A binder for this site on the Smr domain-containing protein from a Candidatus Rokubacteria bacterium faces a mixed surface: exposed hydrophobic side chains lie beside a run of acidic ones, with charged loops nearby. It has to cover the former without burying the latter unpaired. All structures and binding effects described here come from computation, not measurement.

Target sequence: MSGARIAGRSSGRPDVPVRSVGPELLLLGQTTDEARDRVEQYLDDAFLAGLASVRLVHGKGTGALRRAVRDLLACHPLVESFRDGEPSEGGTGATVAALKVG

Starting design, a 91-residue minibinder: SDEELREEMQRYYENAKDIYEDYKDKLESEEVKKLMEELIDYLKNIEIEEAKEVLEKLIADEDVRRVLPNKVVIFFEYMRNRIEAYIRAMQ

A model of the two together, with the target as the first chain:
């Protein structure tokens, strides 16, 4: 059984440690389309791994990437809420999303 | 769009395969195992109406509810609801 640490879905082949799903996703330098695709896959993985929250690092830039990410989060069924990062979390260069608990 | 649908169903296909691999040894019902295999095939082939019907059966199944973590059942509900939205958008 996967422990309480951040872990992805376990695979039976070979008996490697549980798949690691990190608590953050780095989106810097990506187009908005690339970022949407990565966020969608990451949210699936993070939710199934049981993470309560995740940090999405999009940067400040022009704000386009931040807006794209937050637009996606606003209507996402697996997302309970989201907020700007605290200073230690990247400030306005990151968005912290709370995932629905199962 | 058609491209968004294909990408989303590809994600669901990969997730369904991983879920089945993770839990198939714990599932006792051969009917549930068959439903999971059907779901995987329907998602792969983007047969979304059939995938939705299978998801509804899985969500209601007692072996699924007893054996699989609640987060997996919630994920099945998430997929079913997303697929329903695509079906409605096509009408």
């Amino acid at each position: 059984m996967s422990g309480a640490r951040i872990a992805g879905r376990s695979s039976g082949r070979p008996d490697v440690p549980v798949r690691s799903v990190g608590p953050e996703l780095l989106l810097l330098g990506q187009t908005t389309d690339e970022a949407r695709d990565r966020v969608e896959q990451y949210l699936d993985d993070a939710f199934l791994a049981g993470l309560a929250s995740v940090r999405l690092v999009h940067g400040k830039g022009t704000g386009a990437l931040r807006r794209a990410v937050r637009d996606l989060l606003a209507c996402h069924p697996l997302v309970e809420s989201f907020r700007d990062g605290e200073p230690s979390e990247g400030g306005t260069g990151a968005t912290v999303a709370a995932l629905k608990v199962g | 769009s058609d491209e968004e649908l294909r990408e989303e169903m590809q994600r669901y296909y990969e997730n369904a395969k991983d879920i089945y691999e993770d839990y198939k040894d714990k599932l006792e019902s051969e009917e549930v195992k068959k439903l999971m295999e059907e779901l995987i095939d329907y998602l792969k082939n983007i047969e979304i109406e059939e995938a939705k019907e299978v998801l509804e059966k899985l969500i209601a199944d007692e072996d699924v509810r007893r054996v699989l973590p609640n987060k997996v059942v919630i994920f099945f509900e998430y997929m079913r609801n997303r697929i329903e939205a695509y079906i409605r958008a096509m009408q």

The binder meets the target through helices 1 and 5. Each variant is made from, and compared with, the best design so far, the incumbent. All substitutions are in the binder.

The first variant changes E to V at position 7 and R to E at position 11, and its predicted interaction loses a great deal of strength against the starting design. No reliable complex emerges. In helix 1, E7 sits near the like charge of target D37, while R11 forms salt bridges with target E40 and D44. A glutamate facing those acids probably repels them, although the two substitutions are not tested separately.

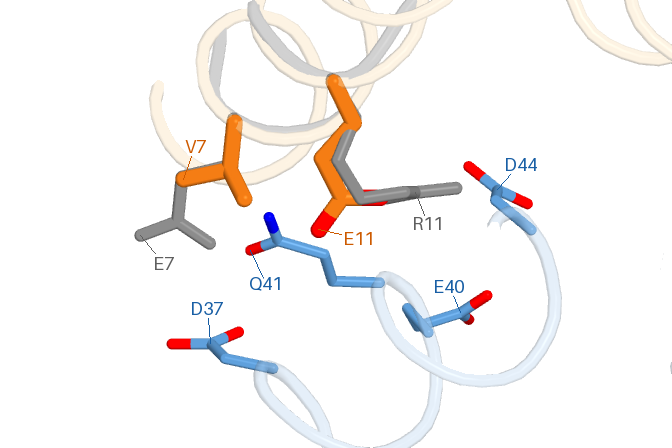
E to V at position 7 and R to E at position 11, overlaid on the earlier pose near target D37, E40, Q41 and D44, with old side chains gray, new ones orange and target residues blue. Throughout, dashed lines are the polar contacts of just the one model drawn; the discussion ignores those that don't recur across predictions.

According to the prediction, the variant with N to K at position 15 and F to Y at position 75 binds better than the incumbent. In helix 1, K15 trades the asparagine's hydrogen bond to target D44 for a salt bridge with D45, and still touches L48. In helix 5, Y75 keeps the ring's contacts with target D44, F47, L48 and L78 and adds a hydrogen bond to D44. Either could help, even as binder D18 loses its salt bridge with target R9. Both carry forward.

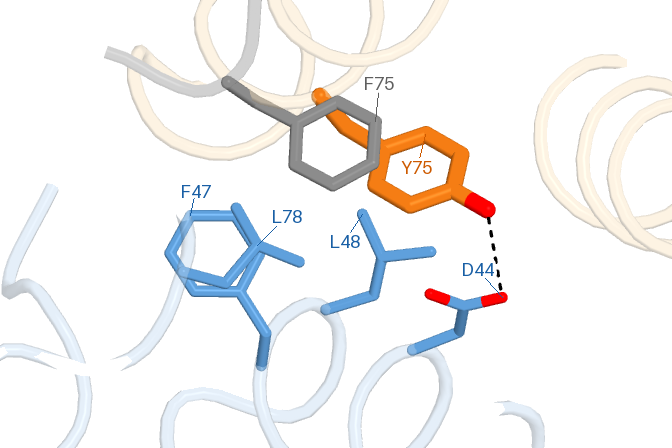
F to Y at position 75, with target D44, F47, L48 and L78.

Introduce K to N at position 71, in helix 5, and predicted binding improves. The lysine lies against target F47 and L48 and hydrogen-bonds to the L48 backbone. The asparagine gives up the L48 packing but hydrogen-bonds to the backbone of both residues, suggesting that a short amide suits this exposed main chain. N71 is kept.

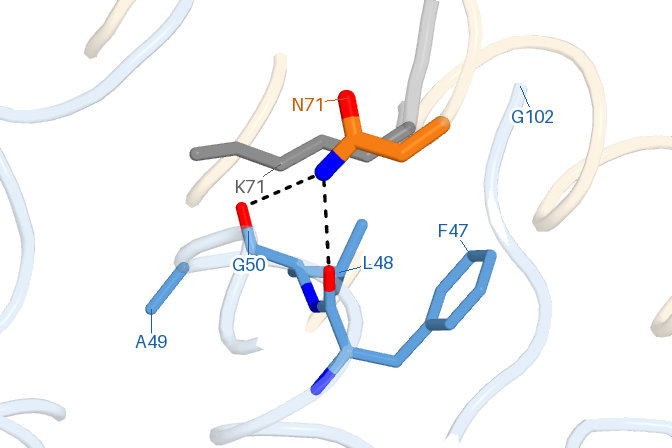
K to N at position 71, with target F47, L48, A49 and G50.

With N to R at position 71, the modelled interaction keeps about the strength of the incumbent. Arginine loses the hydrogen bond to the target F47 backbone, retains the one to L48, and spreads across F47, L48 and G50. The broader contact may offset the lost bond. N71 stays.

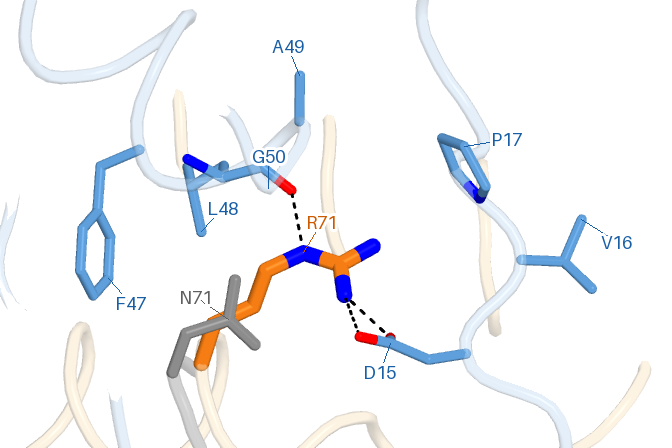
N to R at position 71, with target V16, F47, L48 and G50.

The variant with Y to F at position 23 and V to P at position 67 is predicted to bind worse than the incumbent. Y23, in helix 1, rests against target V16, and V67 grazes target R13; neither replacement holds a lasting contact. Proline may also distort helix 4, but the cost cannot be assigned to either substitution.

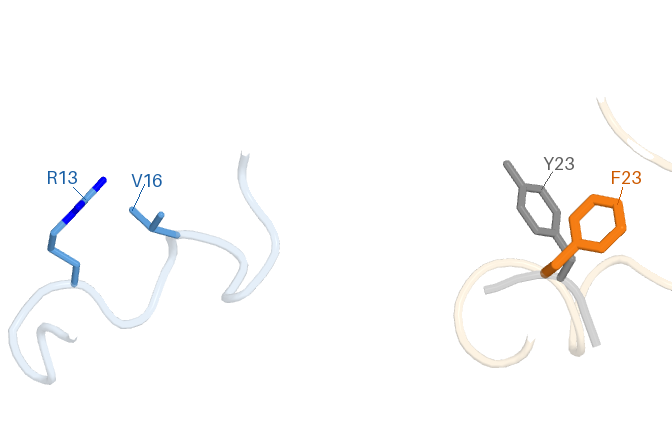
Y to F at position 23, with target R13 and V16.

Change I to P at position 19 and L to P at position 68, and computed binding declines steeply. The variant has no dependable placement on the target. I19 normally covers target L48, whereas L68, in a loop, makes no persistent contact. Proline lacks a backbone NH, so at position 19 it plausibly disrupts helix 1 as well as removing a hydrophobic contact; P68 may add to the damage.

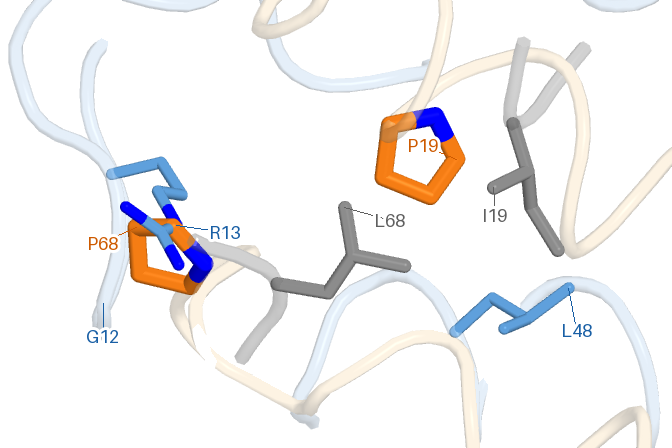
I to P at position 19 and L to P at position 68, overlaid on the earlier pose near target G12, R13 and L48.

After R to Q at position 66 and Y to S at position 78, the predicted interaction loses strength against the incumbent. Position 66, in helix 4, stays clear of the target with either residue. Y78, in helix 5, lies across target H76, P77 and L78, while serine only brushes the last two. Loss of the ring is the likelier cause.

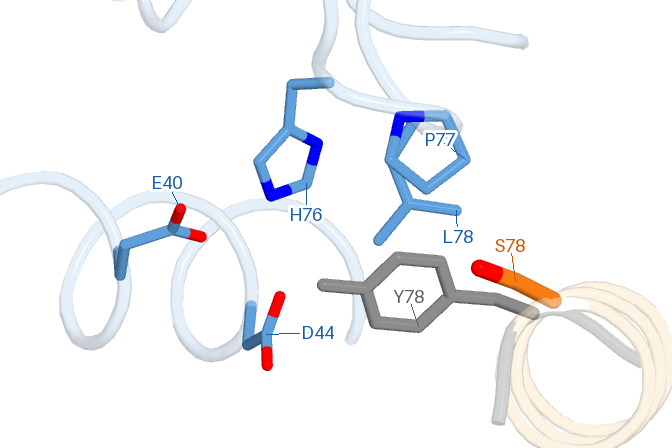
Y to S at position 78, with target H76, P77 and L78.

According to the prediction, the variant with D to N at position 22 and Y to R at position 75 binds far worse. Its position on the target is uncertain. The substitutions remove the charge that pairs D22, in helix 1, with target R19, and the ring that covers target F47, L48 and L78. A flexible, charged arginine is probably a poor match for that hydrophobic patch, though both losses may matter.

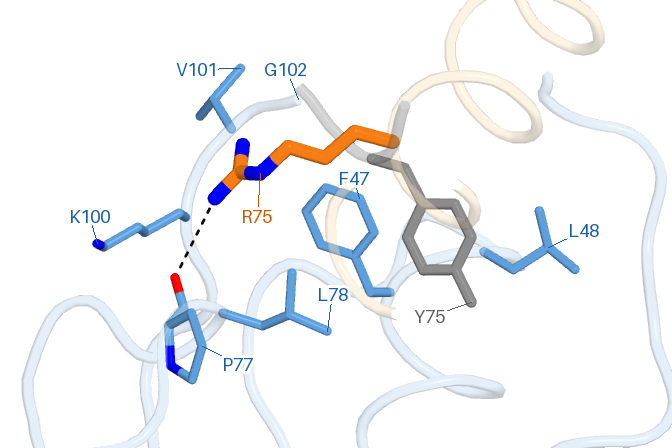
Y to R at position 75, with target F47, L48, P77 and L78.

Introduce N to L at position 70 and Y to F at position 75, and the result is a decline in predicted binding. Leucine touches target G102, as the asparagine in helix 5 does. F75 keeps the tyrosine's packing but cannot hydrogen-bond to target D44, which makes it the more evident suspect.

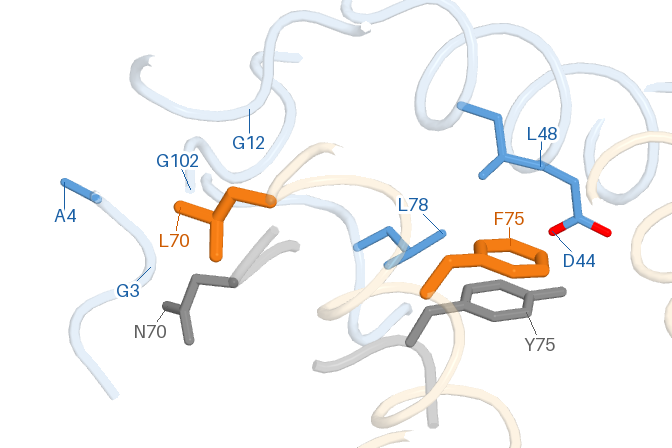
N to L at position 70 and Y to F at position 75, with target D44, L48, L78 and G102.

With R to L at position 11 and I to F at position 74, the modelled interaction loses much of its strength. L11 touches target Q41 and D44 but forfeits the salt bridges to E40 and D44. F74, in helix 5, extends beyond the isoleucine's contact with target F47 to reach L78 and G102, while binder Y78 loses target H76 and binder Y23 loses target V16. Unpaired acids, a ring that displaces its neighbours, or both could be responsible.

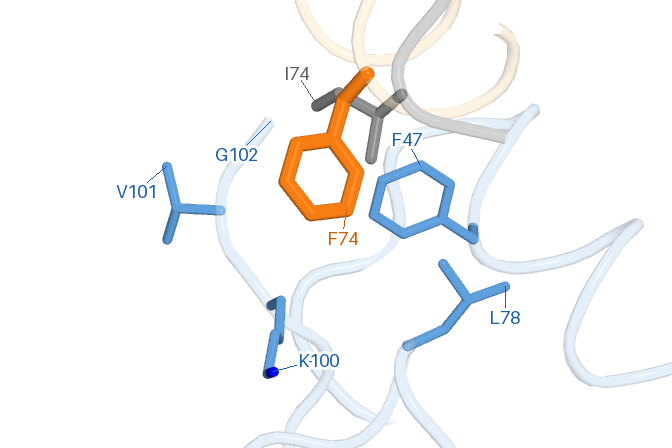
I to F at position 74, with target F47, L78 and G102.

The variant with Y to F at position 75 alone is computed to bind worse than the incumbent. The ring still meets target D44, F47, L48 and L78, and only the hydrogen bond to D44 disappears. This isolates the hydroxyl as a contributor and suggests that Y75 supplies at least part of the earlier gain made together with K15.

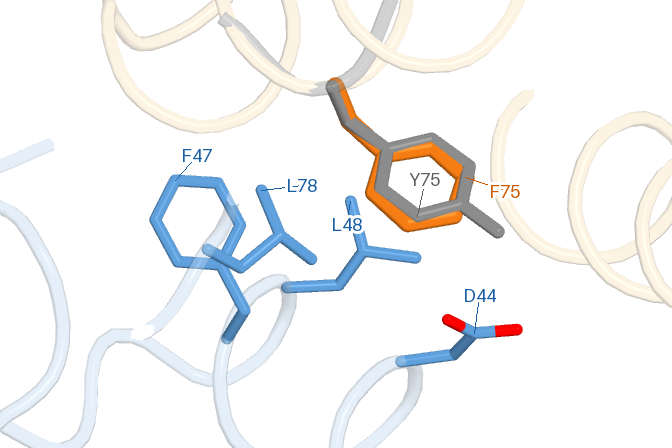
Y to F at position 75, with target D44, F47, L48 and L78.

Change K to Q at position 26 and Y to D at position 75, and predicted binding falls sharply. No trustworthy complex is obtained. K26, in helix 1, only skims target D15 and V16, so position 75 is the more probable source. Aspartate there removes the ring and would set a negative charge beside target D44.

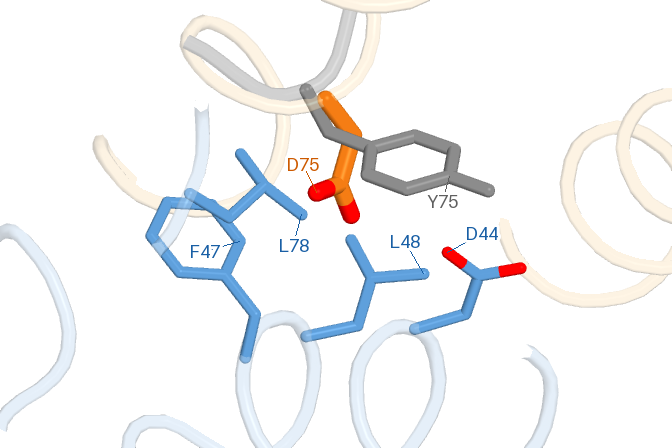
Y to D at position 75, overlaid on the earlier pose near target D44, F47, L48 and L78.

With E to K at position 7 and D to E at position 18, the predicted interaction gains strength over the incumbent. K7 replaces a like-charge approach to target D37 with a salt bridge. E18, also in helix 1, preserves the aspartate's salt bridge with target R19, but loses a backbone hydrogen bond to it and comes near the acidic D45. The charge reversal is the more plausible benefit, though it is not isolated. Both carry forward.

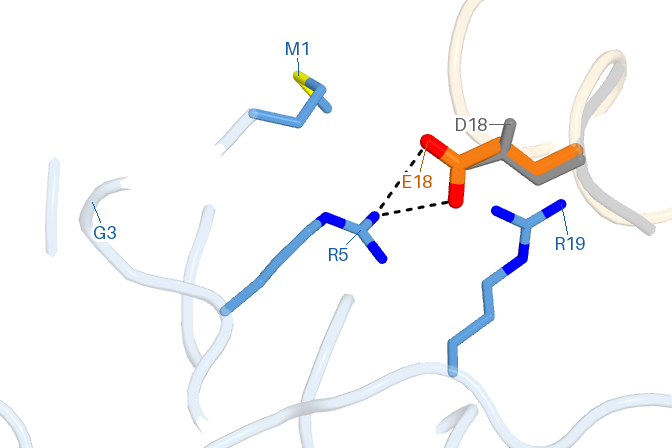
D to E at position 18, with target M1, G3, R5 and R19.

According to the prediction, the variant with Y to F at position 78 binds worse than the incumbent. Both rings contact target H76, P77 and L78, so the local contacts do not explain the difference. Farther away, binder Y23 leaves target V16 and binder K26 loses a salt bridge with target D15, which may reflect a small shift of the binder.

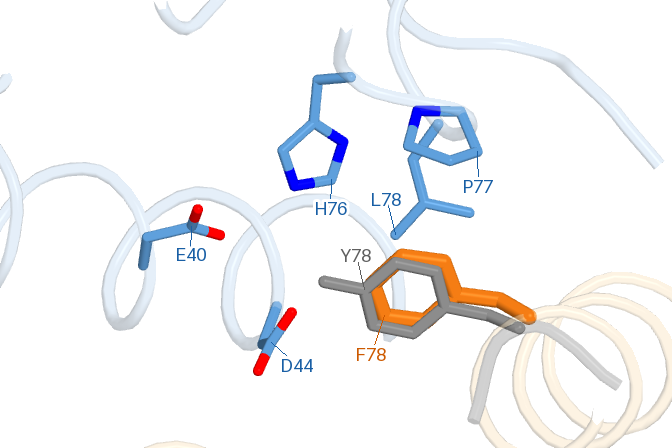
Y to F at position 78, with target H76, P77 and L78.

Introduce Y to K at position 75 and computed binding drops steeply, leaving no well-defined complex. Lysine could in principle pair with target D44, but it offers no ring to F47, L48 and L78. As with arginine, a complementary charge appears unable to replace aromatic packing.

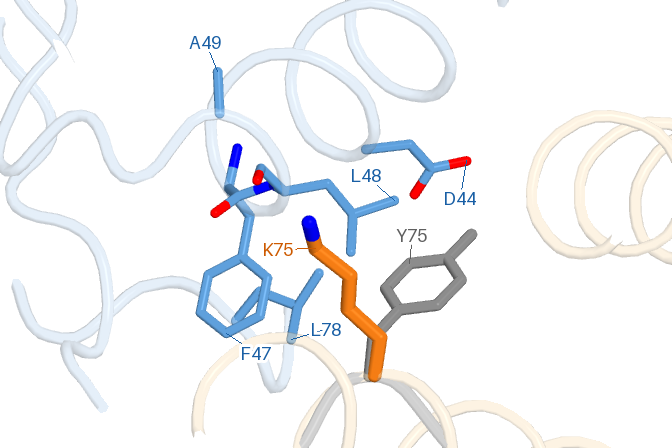
Y to K at position 75, overlaid on the earlier pose near target D44, F47, L48 and L78.

After P to M at position 69 and I to D at position 74, the modelled interaction loses strength against the incumbent. In the binder's loop, M69 reaches target V16, where proline only grazes R13. D74 still touches target F47, but sets a carboxylate against a hydrophobic ring, a likely penalty. Binder N71 also loses its packing against F47, and the substitutions' separate effects are unresolved.

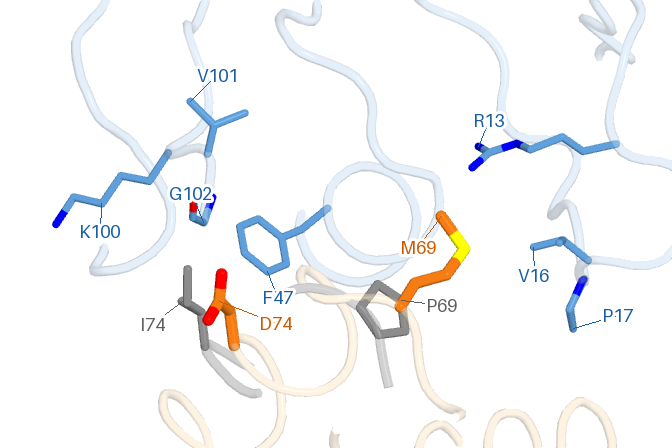
P to M at position 69 and I to D at position 74, with target R13, V16 and F47.

The best design overall carries K7, K15, E18, N71 and Y75. It is predicted to bind far better than the starting design, with a confidently modelled interface.

Final design: SDEELRKEMQRYYEKAKEIYEDYKDKLESEEVKKLMEELIDYLKNIEIEEAKEVLEKLIADEDVRRVLPNNVVIYFEYMRNRIEAYIRAMQ

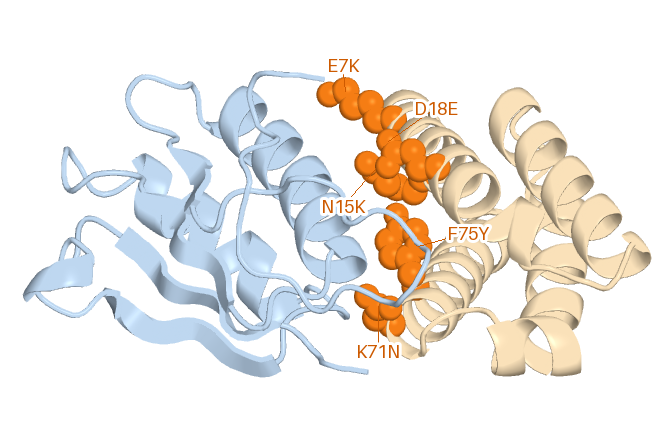
The final complex, with the target pale blue, the binder pale orange and side chains that differ from the start as orange spheres.

The predictions favor a binder that covers the target's F47, L48 and L78 and pairs the charges around them. In helix 5, position 75 is best served by tyrosine, whose ring covers the patch while its hydroxyl bonds to target D44. Position 78 also favors tyrosine, and position 71 takes asparagine or arginine against the target backbone. In helix 1, the favored pattern is K7, R11 and K15 facing target D37, E40, D44 and D45, with acids at positions 18 and 22 facing target R19. I19 and I74 supply aliphatic cover for target L48 and F47. Support for these helix 1 positions and for I74 comes only from paired substitutions.

The predictions most clearly disfavor a charged residue at position 75 and removal of the hydroxyl at 75 or 78. With less certainty, they argue against losing the positive charge at 11, placing an acid or a bulky ring at 74, and putting proline in the binder's helices.